The starting design is a nanobody modelled against heptaprenyl diphosphate synthase component 1 from Exiguobacterium. Every structure and outcome here is computed, with effects on binding predicted from modelled interfaces rather than measured.

Target sequence: MEQWTNESVVTDLARQIEQRMTHPYLTRHDIVPAVDMPLLRWMVELIDNESTEERQLVLATYFAHQALELHDQVKDCPNGSLERQLNVLAGDFASAQFYKILALFPADYSNRFGRTVQLVNGAKCTLALDDDISVATWMEANFGLVKTFSEVIGQSYLTSFGKQVIEQKATRLRQEQREQLSTLLAHAVA

Starting nanobody: QVQLVESGGGLVQAGGSLRLSCAASESLSENSRMGWFRQAPGPEREFVATIFWYTGYAYYRNSVKGRFTISRDNAKNTVYLQMNNMKPEDTAVYYCAAKEYDPSSGLFYKVYWGQGTQVTVSS

Predicted complex (target, then binder):
Amino acid sequence: MEQWTNESVVTDLARQIEQRMTHPYLTRHDIVPAVDMPLLRWMVELIDNESTEERQLVLATYFAHQALELHDQVKDCPNGSLERQLNVLAGDFASAQFYKILALFPADYSNRFGRTVQLVNGAKCTLALDDDISVATWMEANFGLVKTFSEVIGQSYLTSFGKQVIEQKATRLRQEQREQLSTLLAHAVA
Amino acid sequence: QVQLVESGGGLVQAGGSLRLSCAASESLSENSRMGWFRQAPGPEREFVATIFWYTGYAYYRNSVKGRFTISRDNAKNTVYLQMNNMKPEDTAVYYCAAKEYDPSSGLFYKVYWGQGTQVTVSS
């Protein structure tokens, strides 16, 4: 068997994400969520490609992140709409995948990721209530799970590629906030 | 702006085969997908098949599983729908859809539609 490359791991995990999210009700309405490929590539660059354990942690982290993103987007859907209902359903399904995978790991992992989910939710609530958002809160809301994942596997998440992903997602921030972020990332040690 | 051009529609006898093509005017992102919908006389377009652009993973409406196959050629920005063992109830206008994902604007797709191609299955 050929060794795993970064690209072959990304392809395999992307396919697993797609397959696990192919719920009949979602496919009937053709609303199966897309794979966030930059996020996936970022996490894969941090792992040992041959480690089944670390590949599973990428999936768990991805589904937790996806669940929180899908549920956060409910606020942008019209009340009573099919889109709103399907966002809730897709987020619940992603959350179930996360807990299913994490059940294969020691309870400490569940505690660490569970705590981060609470912190990320808190940060997302703060962003929704306050127009004067701090870069730190924005970072927690968007990347707190990737950070926890990196700590669990003993890696730094602020790689060159990771910084590019962060900057791409920052296009919705005000100019002042983008400048603060750029300064923070320029001084960050990998 | 992505433009989609369908081709391959026409008349076919029940039990026969047709192959639809849809070419996109631009390269699609790895996060995108393409698919087919159809509309018979009635209120709504119904989902037929979709393919994820990067992985090639595909899924289908239950009534066409085993008869229809969706595929893509990334180099030509083209998706295909091979329709075998066609039935009169497959008669419809078939629409190509391209769904572009942009993480900076959310988790859902920006959707582009073709103009449609008529498929008619005679008894």

Residues are numbered sequentially along each chain, not by an antibody scheme. The nanobody's CDR2 lies along the target helix carrying Thr11 and Glu18, CDR1 sits by target Met37, and CDR3 reaches toward target Gln73. Between them, a target loop containing Asp30 meets all three CDRs and two framework phenylalanines.

What does E30V do in the binder's CDR1?

Result: The modelled interface is about as good as before. Binder Glu30 packs against target Met37 and forms a salt bridge with target Arg41. Valine keeps only the packing, while binder Leu107 gains contacts with target Leu86 and Ala90. The bridge may be dispensable, or its loss offset. The starting design remains the running best.

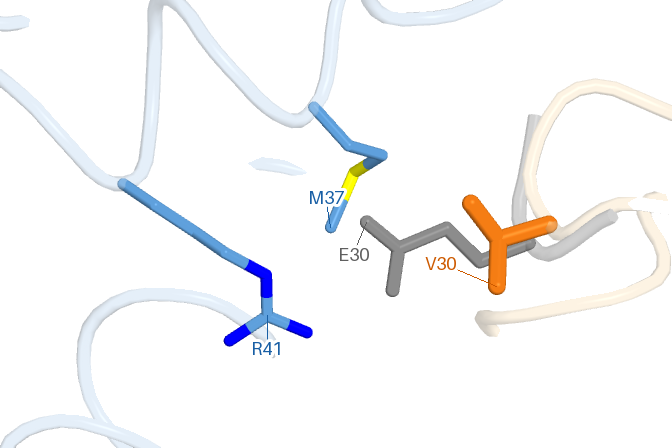
E30V beside target Met37 and Arg41, with the old side chain in gray, the new one in orange and target residues in blue. The close-ups each come from a single predicted structure, whose polar contacts are dashed; a bond that most other predictions lack is treated as absent in the text.

How does the longer side chain of E30M fare?

Result: Again, the modelled interface holds level. Methionine gives up both glutamate contacts and only grazes target Arg41. Elsewhere, binder Asn31 loses a hydrogen bond and binder Ser104 gains one. Neither uncharged replacement suggests that the bridge is essential, and neither is kept.

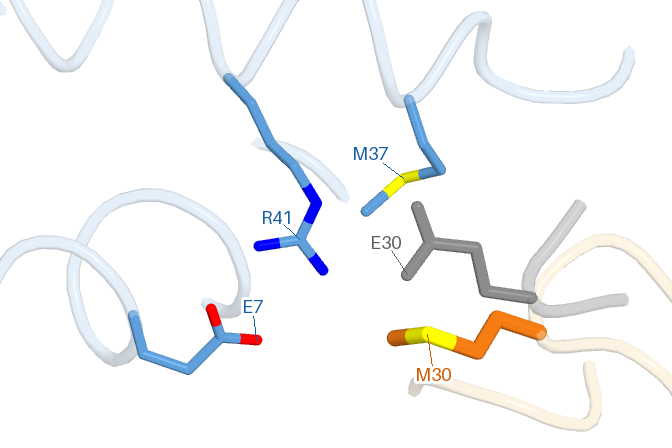
E30M with target Glu7, Met37 and Arg41.

What happens with R33S, also in CDR1?

Result: The modelled interface deteriorates. Binder Arg33 forms a salt bridge with target Asp30 and hydrogen bonds to the backbone of target Asp30 and Val32. Serine has neither the reach nor the charge for this, which may be why the candidate finds no reliable pose.

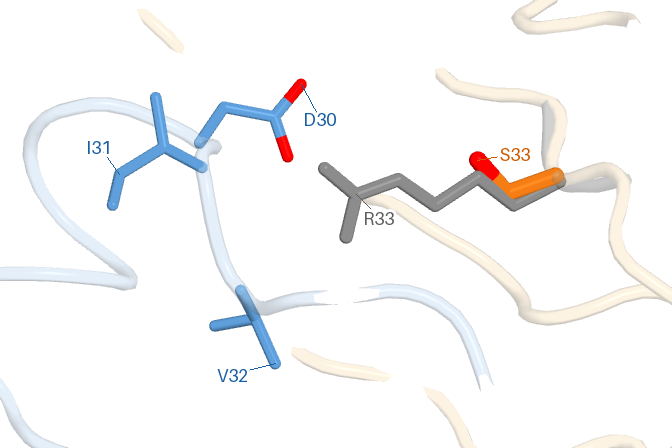
R33S laid onto the earlier design's pose, with target Asp30, Ile31 and Val32.

And with the hydrophobic R33L?

Result: The modelled interface deteriorates sharply, and its placement is again uncertain. Leucine offers bulk, but no charge or side-chain hydrogen bonds for the target's Asp30 loop. Both replacements point to arginine's polar tip as the useful feature, so binder Arg33 stays.

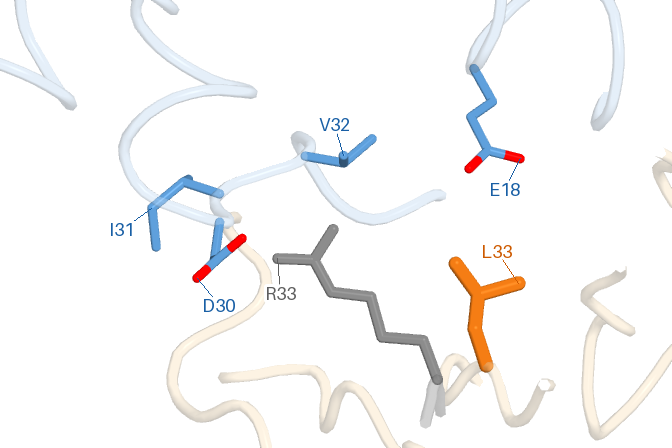
R33L with target Glu18, Asp30, Ile31 and Val32.

What is the effect of T50H in CDR2?

Result: This candidate's modelled interface deteriorates. Binder Thr50 only brushes target Asp30, and with histidine no dependable pose emerges. The larger ring may crowd the binder groups around that aspartate, though the contacts do not establish this. Threonine is retained.

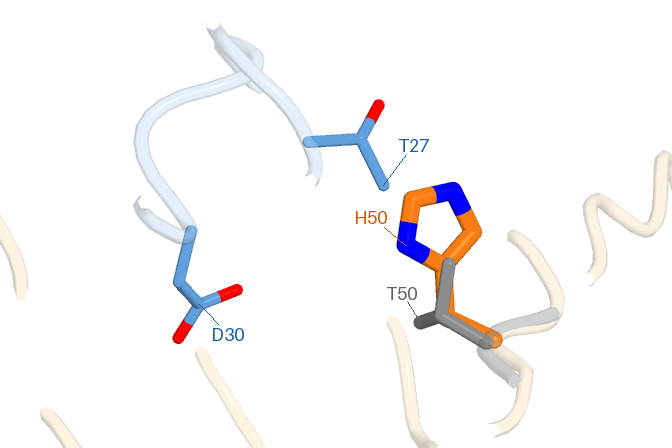
T50H with target Thr27 and Asp30.

Where does Y57N, further along CDR2, lead?

Result: To a large deterioration in the modelled interface. Binder Tyr57 rests on target Glu18 and Gln19, while the asparagine candidate has no convincing placement. The smaller amide probably cannot cover the helix as the ring does, and the starting design still stands.

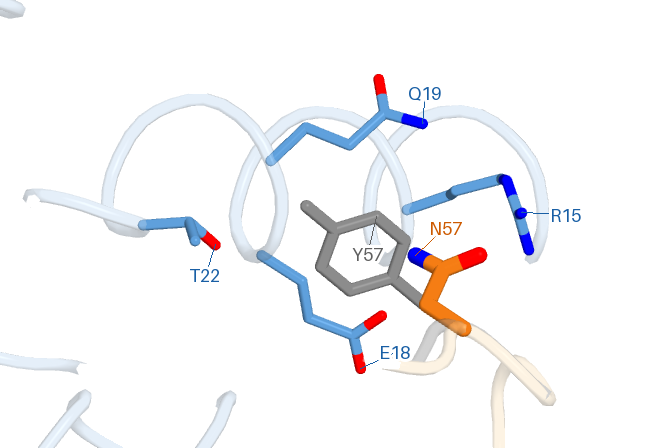
Y57N laid onto the earlier design's pose, with target Arg15, Glu18, Gln19 and Thr22.

What comes of S104T in CDR3?

Result: The modelled interface improves. Binder Ser104 lightly touches target Thr171 and Arg172, and threonine just grazes Arg172, so the contacts do not explain the gain. Its extra methyl group might steady the loop. This candidate becomes the running best.

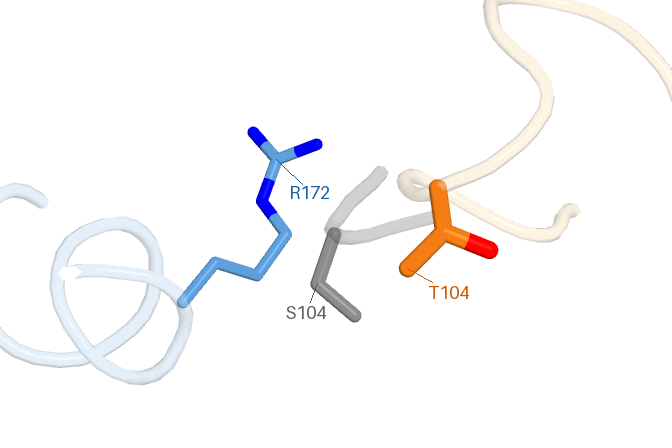
S104T near target Arg172, with the old binder laid onto the new pose.

What does adding G106K to the same loop do?

Result: The modelled interface improves again. Binder Gly106 scarcely meets target Gln73, whereas lysine packs against target Glu83 and forms a salt bridge with it. Binder Tyr101 also gains a hydrogen bond to target Asp36, and binder Tyr109 one to the backbone of target Asp30. A long, positive side chain seems to suit this acidic patch, and the running best now carries S104T/G106K.

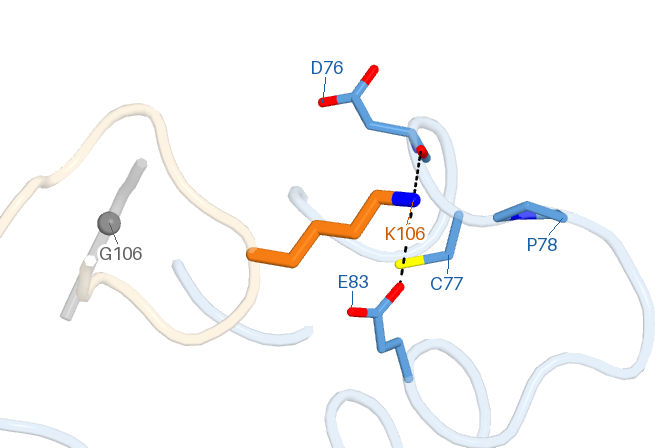
G106K with target Asp76, Cys77, Pro78 and Glu83, the old binder laid onto the new pose.

How does N31Y play out in CDR1?

Result: The modelled interface deteriorates markedly. In the running best, binder Asn31 packs on target Met37 and hydrogen-bonds to its backbone. Tyrosine touches target Met37 and Pro38 but lacks that bond. Binder Arg33 also loses its bond to the backbone of target Asp30, and binder Lys106 its packing on target Glu83. Extra bulk appears a poor trade for a well-placed amide, so asparagine stays.

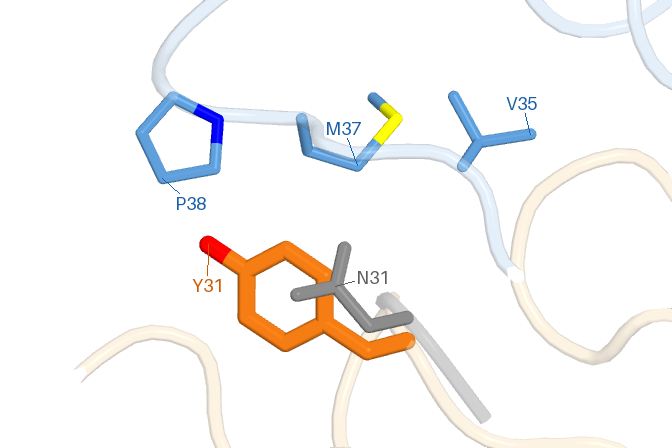
N31Y with target Val35, Met37 and Pro38.

What follows from Y59Q in CDR2?

Result: A steep deterioration of the modelled interface. Binder Tyr59 packs against target Thr22, Thr27 and Val32 and hydrogen-bonds to target Asp30. Glutamine makes only a hydrogen bond to Thr22. The pose shifts, and binder Arg33 loses both bonds to the target backbone, suggesting that the tyrosine helps hold its neighbours in position. The mutation is dropped.

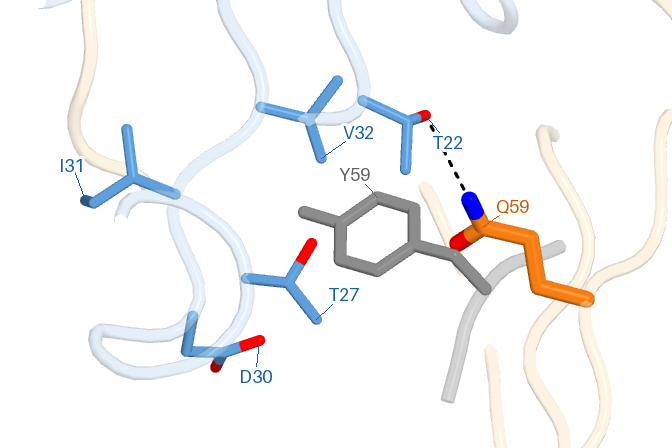
Y59Q with target Thr22, Thr27, Asp30, Ile31 and Val32.

How does G56L affect things?

Result: The modelled interface is essentially unchanged. Binder Gly56 has no consistent target contact, and leucine merely skims target Arg15. Binder Leu107 gains packing, but binder Tyr101 loses its bond to target Asp36, and binder Lys106 nears the like-charged target Lys169. The changes may cancel out, and the running best keeps glycine.

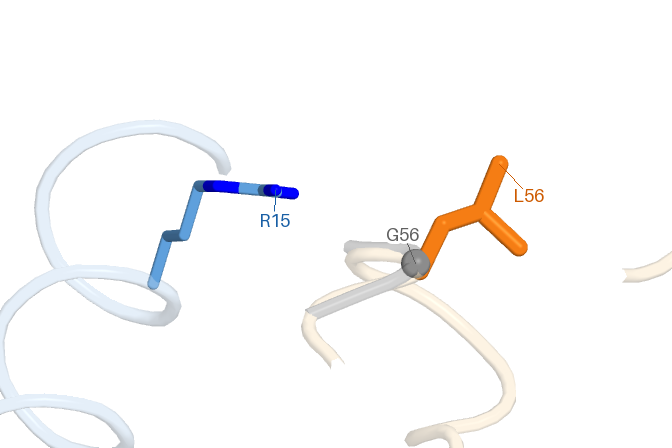
G56L beside target Arg15.

What about Y54L, nearby in CDR2?

Result: The modelled interface improves. Binder Tyr54 hydrogen-bonds to target Glu7 and Thr11 and packs on target Val10, Thr11 and Met37. Leucine keeps only the Met37 contact. Meanwhile CDR3 trades some contacts, with Lys106 gaining packing on target Gln73 and Leu107 on target Pro33. The local contacts do not explain the gain, though a smaller hydrophobic group may let the binder settle better. Y54L joins the running best.

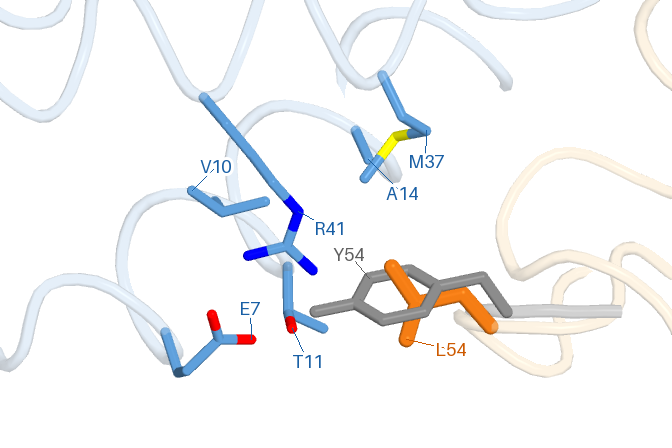
Y54L with target Glu7, Val10, Thr11, Ala14, Met37 and Arg41.

What does a positive charge from Y59K do?

Result: The modelled interface deteriorates badly, with no trustworthy pose. Lysine could in principle pair with target Asp30, but it lacks the flat ring that binder Tyr59 lays against target Thr22, Thr27, Asp30 and Val32. Charge seems no substitute for that fit, and tyrosine stays.

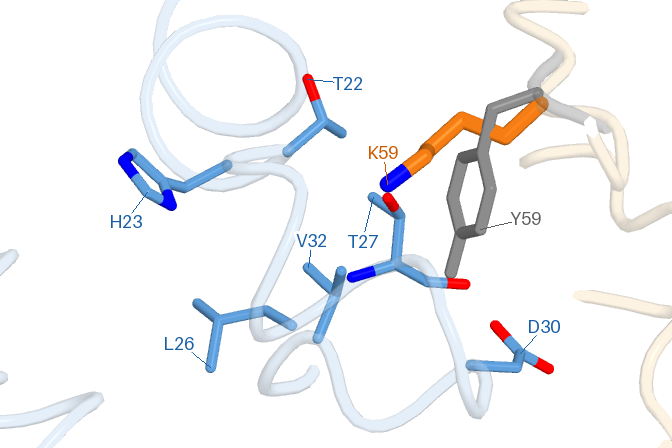
Y59K laid onto the earlier design's pose, with target Thr22, His23, Leu26, Thr27, Asp30 and Val32.

And a negative charge from Y57D?

Result: The modelled interface suffers a large deterioration. Binder Tyr57 now packs on target Arg15, Glu18, Gln19 and Thr22 and hydrogen-bonds to Thr22. The aspartate candidate cannot be placed reliably and is discarded. Repulsion from target Glu18 may contribute, but neutral asparagine also fares badly, so losing the ring is the likelier shared cause.

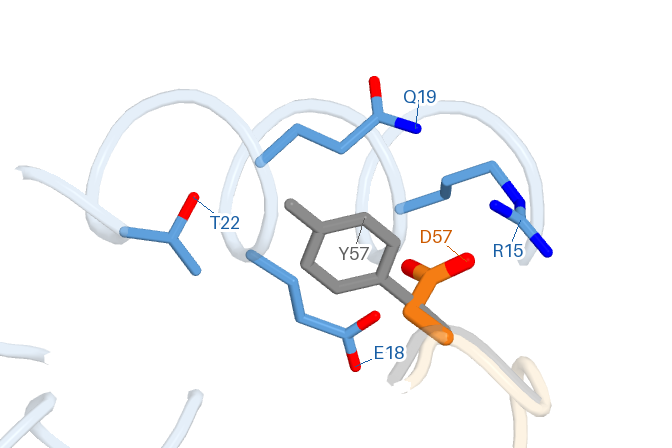
Y57D laid onto the earlier design's pose, with target Arg15, Glu18, Gln19 and Thr22.

How does Y109H fare in CDR3?

Result: The modelled interface deteriorates. Histidine packs on target Ala34 just as binder Tyr109 does, so that contact does not explain the decline. Despite some new CDR3 packing, binder Arg33 loses its bond to the backbone of target Asp30, a possible indirect cause. The running best is unchanged.

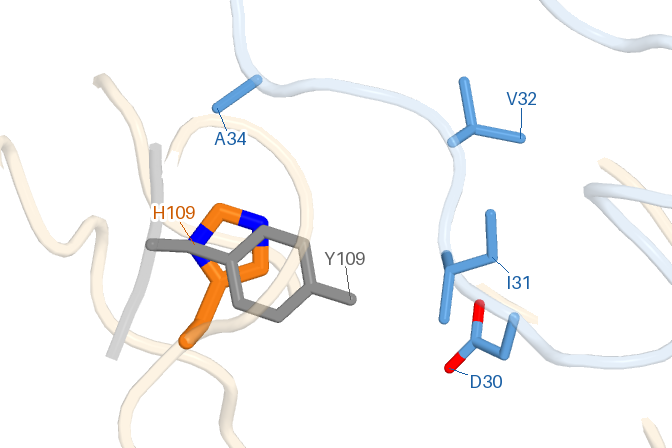
Y109H with target Asp30, Ile31, Val32 and Ala34.

What happens with the larger ring of Y59W?

Result: The modelled interface deteriorates severely. The pose shifts, leaving tryptophan on target Thr11 and Arg15, away from the tyrosine's site. Binder Arg33 pairs with target Glu18, and binder Glu30 loses target Met37 and Arg41. Taken with glutamine and lysine, this suggests that tyrosine's particular combination of size, ring and hydroxyl matters.

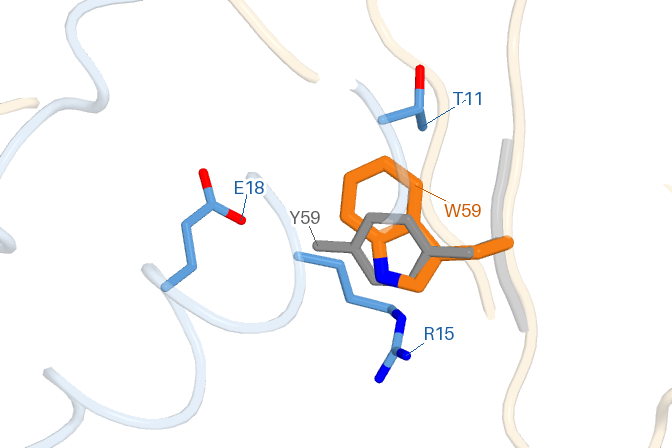
Y59W with target Thr11, Arg15 and Glu18, the old binder laid onto the new pose.

The best design overall carries Y54L/S104T/G106K. Its modelled interface is far better than the starting one and is predicted with confidence.

Final nanobody: QVQLVESGGGLVQAGGSLRLSCAASESLSENSRMGWFRQAPGPEREFVATIFWLTGYAYYRNSVKGRFTISRDNAKNTVYLQMNNMKPEDTAVYYCAAKEYDPTSKLFYKVYWGQGTQVTVSS

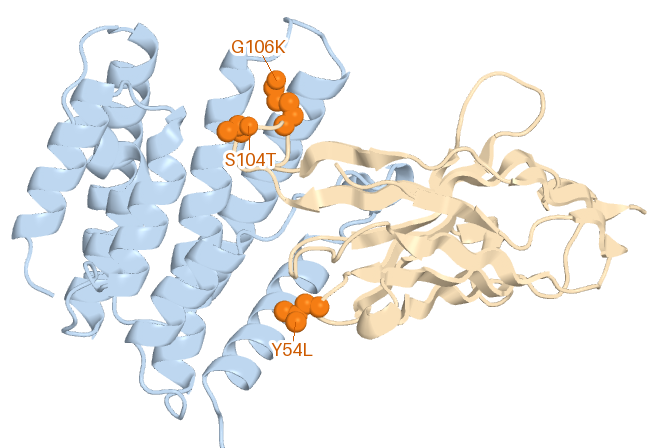
The whole final complex, with the target in pale blue, the binder in pale orange and side chains that differ from the start as orange spheres.

The predictions favor a binder built around the target's Asp30 loop. Binder Arg33 supplies charge and hydrogen bonds, and binder Tyr59 a closely fitting ring and hydroxyl. Binder Lys99, Phe37 and Phe47 also meet Asp30, though their importance is untested. On either side, the models prefer aromatic Tyr57 on the target's Glu18 helix and the small amide of Asn31 against the target backbone near Met37.

Predicted gains come from a compact hydrophobic leucine at binder position 54, a positive lysine at 106 facing target Glu83 and, for less clear reasons, threonine at 104. Binder positions 30 and 56 tolerate the replacements tried without benefit. The predictions argue against removing the binder's Arg33, enlarging its Asn31 or Thr50, or exchanging its tyrosines at 57, 59 and 109, even for another ring at 59 or 109.